The target is an acyl carrier protein from Phyllobacteriaceae, and the binder is a 64-residue minibinder.

Target sequence: MDPDTARQQIRDKITALAESLGNKADGLGDDDFIPQLDILDSAATMELIMWLEQTYGISIPDDDLTIENFGTINLIAGYVTKNG

Starting binder: MSKKLRIIDVLFRILVFIGYYLYYENAFKNGKITEEEFEEFEKFYKEVMAKEFKRLEEILKEPN

The target's site includes a helical stretch (Ser42, Ala43, Thr45, Met46, Ile49), an acidic pair (Asp62, Asp63), loop residues (Phe33, Leu65, Thr66), and helical Ile67, Glu68 and Phe70.

All structures and outcomes here are computed, and no assay stands behind them. Each design mutates the reference, the best binder so far. Residues belong to the binder unless marked as the target's.

## Design 1: positions 9 and 13

Is binding predicted to be better with tyrosine in place of Asp9 and glutamine in place of Arg13, or not?

Prediction: Not. It's worse. Neither the start nor this first-helix variant has a reliable pose, so contacts cannot explain why.

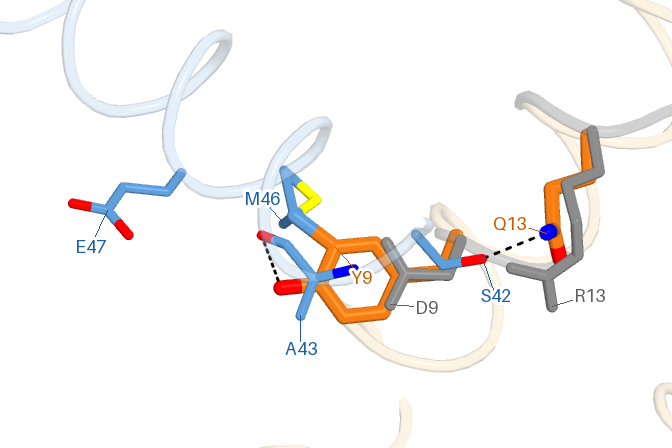
Tyrosine and glutamine (new, orange) replace Asp9 and Arg13 (old, gray, overlaid on the new pose), with target Ser42, Ala43, Met46 and Glu47 in blue. Dashes in these pictures mark polar contacts in a single prediction; some don't hold up in repeat predictions, and the text doesn't count them.

## Design 2: positions 1 and 12

Does valine in place of Met1, with tyrosine in place of Phe12, make a stronger predicted binder than the reference?

Prediction: No, weaker. One mutation alters the chain's tip, and the other adds a hydroxyl to a first-helix ring. The pose stays too uncertain to suggest a cause.

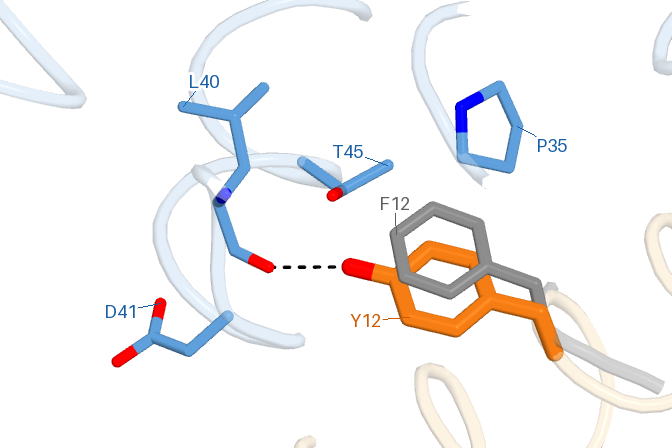
Tyrosine replaces Phe12, with the old binder overlaid on the new pose beside target Pro35, Leu40, Asp41 and Thr45.

## Design 3: position 9

Is the design with glutamate in place of Asp9 expected to bind worse?

Prediction: Yes, worse. The side chain keeps its charge and grows by one carbon, but there is still no dependable pose to interpret.

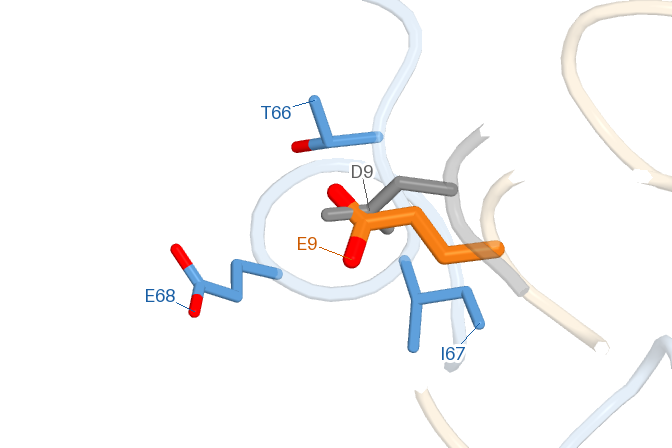
Glutamate replaces Asp9, shown with target Thr66, Ile67 and Glu68.

## Design 4: positions 8 and 15

Is modelled binding better with aspartate in place of Ile8 and threonine in place of Leu15, or not?

Prediction: Better, yes, and this becomes the reference. A defined pose emerges, with Asp8 against target Ile67 and Thr15 against target Ser42. Making two greasy positions polar may help the first helix settle into one orientation, though neither mutation can be credited alone.

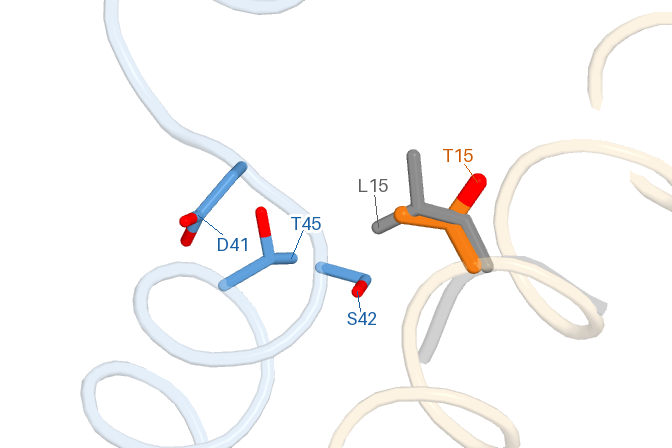
Threonine replaces Leu15, shown with target Asp41, Ser42 and Thr45.

## Design 5: position 9

Does asparagine in place of Asp9 make a stronger predicted binder than the reference?

Prediction: Yes, stronger, and the mutation is kept. Like aspartate, asparagine rests on target Thr66 and hydrogen-bonds to the backbone of target Ile67. It adds a hydrogen bond to target Glu68, while Val16 now meets target Leu65. A neutral amide probably suits this spot because it can donate a hydrogen bond to an acid that aspartate would repel.

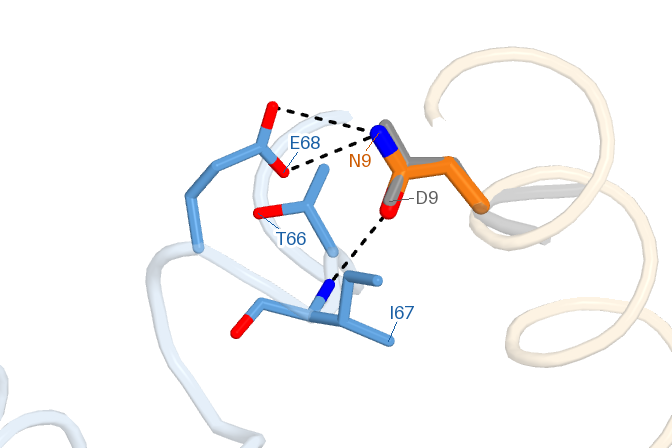
Asparagine replaces Asp9, shown with target Thr66, Ile67 and Glu68.

## Design 6: position 59

Is the design with alanine in place of Ile59 expected to bind worse?

Prediction: No, better, so Ala59 joins the reference. Neither residue at this second-helix position touches the target consistently, and the contacts leave the gain unexplained.

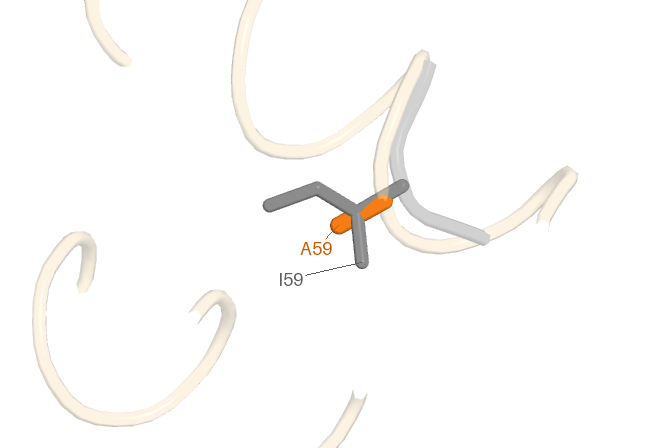
Alanine replaces Ile59, with no target residue near enough to draw.

## Design 7: position 9

Is predicted binding better with glutamine in place of Asn9, or not?

Prediction: Not. It's far worse. The binder no longer has a reliable placement. Glutamine offers the same amide one carbon farther out, suggesting that the hydrogen bonds to target Ile67 and Glu68 depend on asparagine's shorter reach.

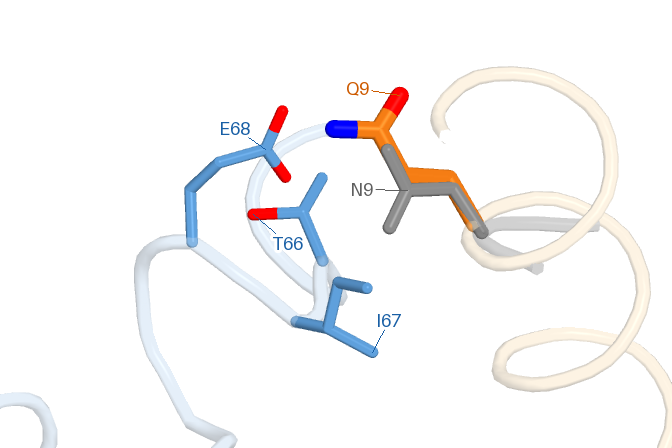
Glutamine replaces Asn9, overlaid on the earlier pose beside target Thr66, Ile67 and Glu68.

## Design 8: position 19

Does tyrosine in place of Gly19 make a stronger modelled binder than the reference?

Prediction: No, much weaker. Gly19, in the first helix, only grazes target Ser42, Ala43 and Met46, and with tyrosine the pose becomes uncertain. The target's helix probably passes too close to leave room for a ring.

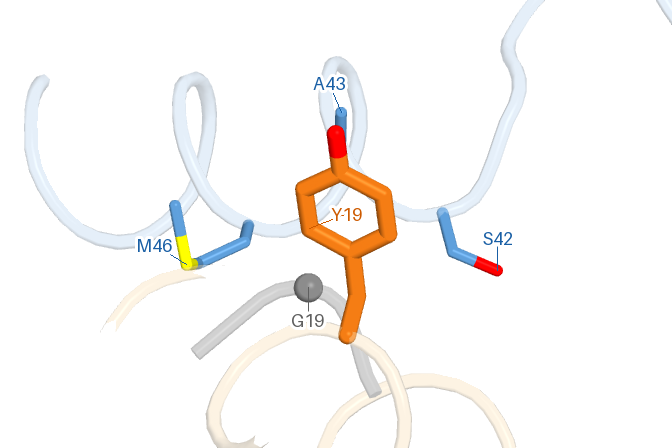
Tyrosine replaces Gly19, shown with target Ser42, Ala43 and Met46.

## Design 9: position 13

Is the design with leucine in place of Arg13 expected to bind worse?

Prediction: Yes, worse. Leucine still lies against target Leu65, but its side chain cannot make arginine's hydrogen bond to that residue's backbone. The salt bridge from Arg55 to target Asp63 also disappears. Nonpolar contact alone seems insufficient here.

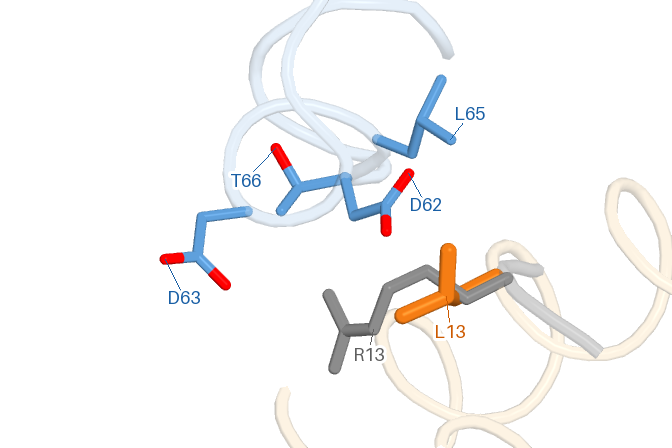
Leucine replaces Arg13, shown with target Asp62, Asp63, Leu65 and Thr66.

## Design 10: positions 12 and 48

Is computed binding better with glycine in place of Phe12 and asparagine in place of Val48, or not?

Prediction: Not. It's far worse, with no dependable pose. In the reference, Phe12 nestles against target Leu65, Thr66, Ile67 and Phe70, while Val48, in the second helix, only brushes target Asp62. Losing the ring is the likelier cause, but this design cannot separate the two.

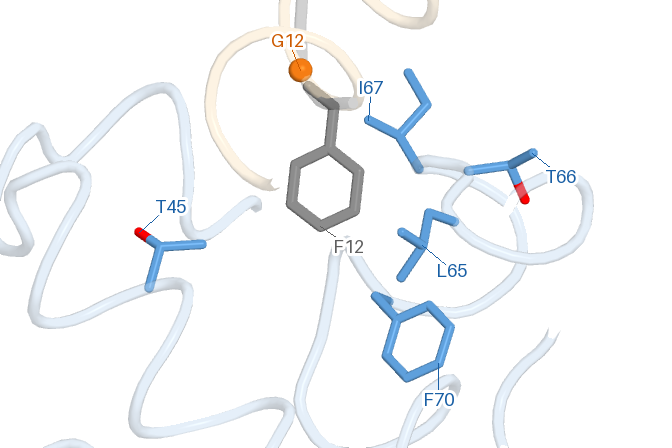
Glycine replaces Phe12, overlaid on the earlier pose beside target Thr45, Leu65, Thr66, Ile67 and Phe70.

## Design 11: position 17

Does asparagine in place of Phe17 make a stronger predicted binder than the reference?

Prediction: No, weaker. This first-helix position trades ring packing against target Asp62 for a hydrogen bond to it. Arg13 gains contact with that aspartate, but negatively charged Glu52 also comes close to it. Lost packing and charge repulsion may outweigh the new bond.

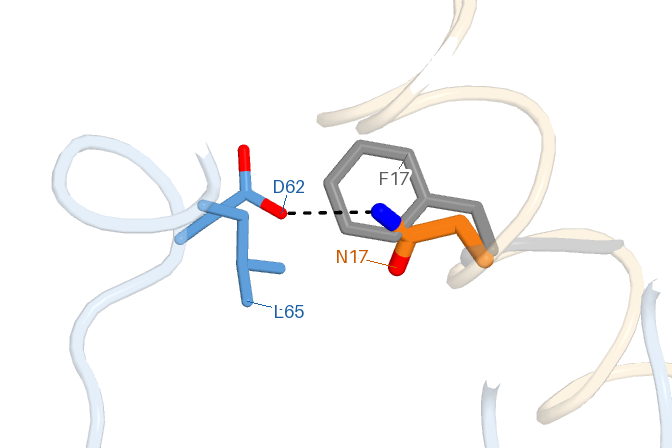
Asparagine replaces Phe17, shown with target Asp62 and Leu65.

## Design 12: positions 19 and 55

Is the design with asparagine in place of Gly19 and leucine in place of Arg55 expected to bind worse?

Prediction: Yes, far worse. Asn19 presses against target Ser42 and Met46, hydrogen-bonding to the serine, and Phe17 reaches target Leu65. However, Phe12 loses target Ile67 and Phe70, Thr15 loses target Thr45, and leucine cannot keep Arg55's salt bridge from the second helix to target Asp63. Bulk at 19 may shift the first helix, though either mutation could contribute.

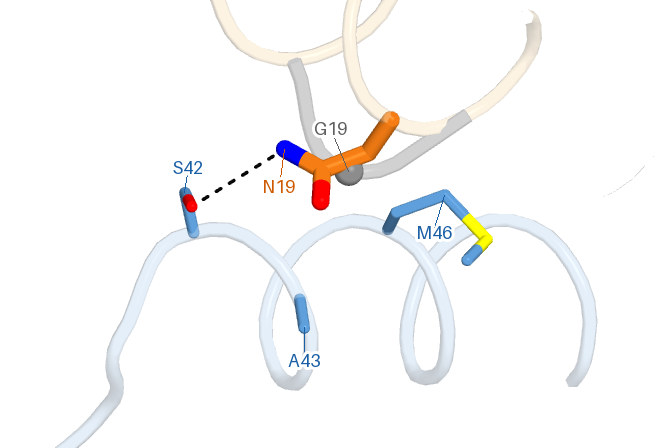
Asparagine replaces Gly19, shown with target Ser42, Ala43 and Met46.

## Design 13: positions 9 and 20

Is predicted binding better with aspartate in place of Asn9 and glutamine in place of Tyr20, or not?

Prediction: Not. It's far worse. Position 9 loses its hydrogen bond to target Glu68, and position 20, farther along the helix, keeps target Met46 but loses target Met50. Leu5 parts from target Ile67 and Glu68, Arg13 moves its hydrogen bond from the backbone of target Leu65 to that of target Asp62, and Phe17 gains target Leu65. Design 5 suggests that aspartate explains some of the loss, while glutamine's share is unknown.

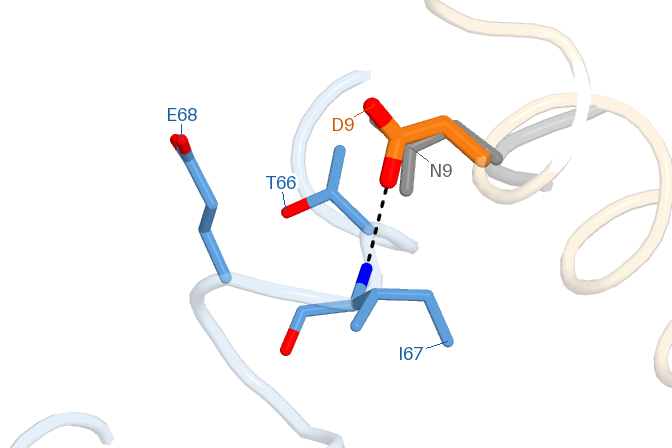
Aspartate replaces Asn9, shown with target Thr66, Ile67 and Glu68.

## Design 14: position 9

Does lysine in place of Asn9 make a stronger modelled binder than the reference?

Prediction: No, much weaker, and the pose becomes uncertain. A positive charge looks attractive beside target Glu68, but lysine is long and lacks asparagine's hydrogen-bond acceptor. It probably cannot reproduce the fit against the backbone of target Ile67.

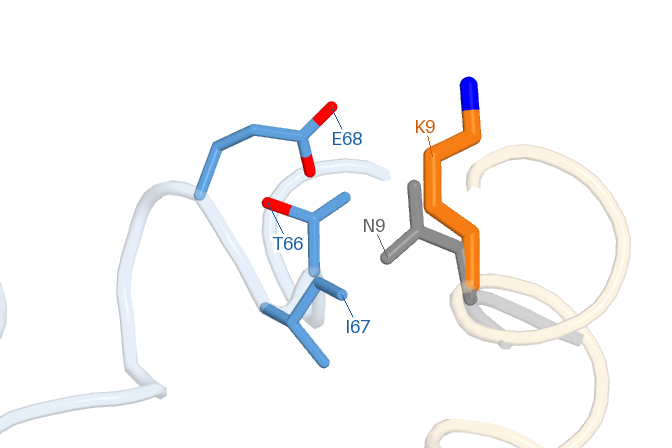
Lysine replaces Asn9, overlaid on the earlier pose beside target Thr66, Ile67 and Glu68.

## Design 15: position 12

Is the design with arginine in place of Phe12 expected to bind worse?

Prediction: Yes, far worse, with no trustworthy placement. The ring's seat among target Leu65, Ile67 and Phe70 is largely nonpolar, so burying a charge there is probably costly.

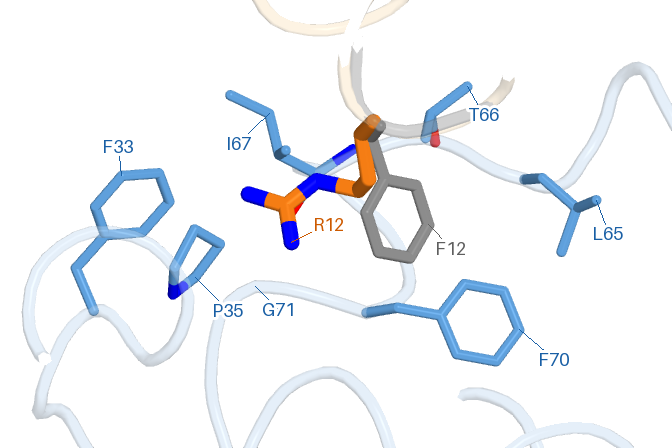
Arginine replaces Phe12, overlaid on the earlier pose beside target residues including Phe33, Leu65, Ile67 and Phe70.

## Design 16: position 12

Is computed binding better with valine in place of Phe12, or not?

Prediction: Not. It's far worse, and the pose is again unresolved. Valine is hydrophobic, but probably too short to span target Leu65, Thr66, Ile67 and Phe70 as the ring does.

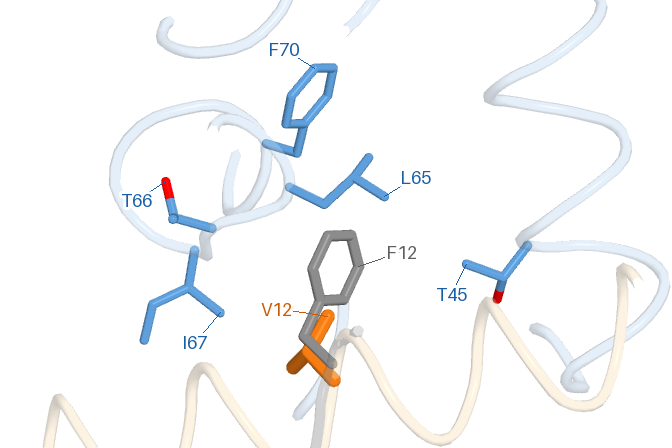
Valine replaces Phe12, overlaid on the earlier pose beside target Thr45, Leu65, Thr66, Ile67 and Phe70.

## Design 17: positions 18 and 55

Does asparagine in place of Ile18, with histidine in place of Arg55, make a stronger predicted binder than the reference?

Prediction: No, weaker. In the first helix, Asn18 keeps isoleucine's contact with target Ser42 and adds a hydrogen bond, while Phe17 gains target Leu65. Histidine, shorter and mostly neutral, loses the salt bridge to target Asp63. That loss may dominate, but neither mutation is tested alone.

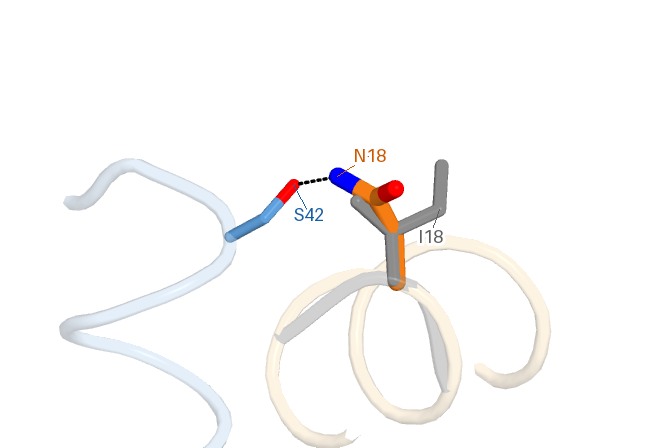
Asparagine replaces Ile18, shown with target Ser42.

## Design 18: position 44

Is the design with tyrosine in place of Phe44 expected to bind worse?

Prediction: No, better, and the mutation is kept. Phe44, in the second helix, only skims target Asp62, whereas tyrosine hydrogen-bonds to it. The gain plausibly comes from adding a hydroxyl donor while keeping the ring.

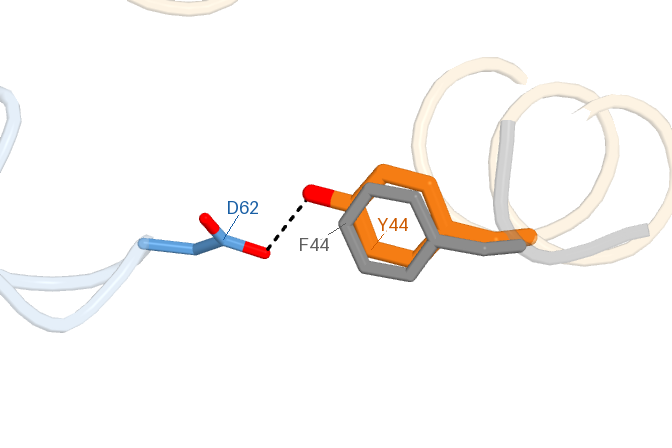
Tyrosine replaces Phe44, shown with target Asp62.

## What this target wants

Design 18 is the best overall, predicted to bind far better than the start. It carries Asp8, Asn9, Thr15, Tyr44 and Ala59.

Final binder: MSKKLRIDNVLFRITVFIGYYLYYENAFKNGKITEEEFEEFEKYYKEVMAKEFKRLEEALKEPN

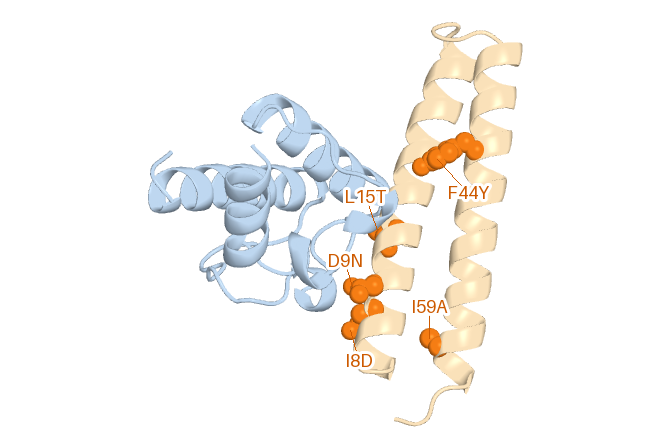
The final complex shows the target in pale blue and the binder in pale orange, with side chains changed from the start as orange spheres.

The predictions favor a first helix anchored by a large nonpolar ring at 12, against target Leu65, Ile67 and Phe70, and a short neutral amide at 9, bonded to target Glu68 and the backbone of target Ile67. They also favor arginine at 13 for the backbone of target Leu65, phenylalanine at 17, glycine at 19, and Asp8 with Thr15 as a pair. Leu5, Val16, Ile18, Tyr20 and Tyr23 extend the modelled packing.

On the second helix, the predictions favor donors and positive charges facing the target's acids: Tyr44 for target Asp62, and Lys51 and Arg55 for target Asp63, although neither salt bridge is tested in isolation. Ala59 is preferred for no evident reason.

They weigh against long or charged side chains at 9, small or charged ones at 12, bulk at 19, and hydrogen bonds gained at the expense of existing packing or salt bridges.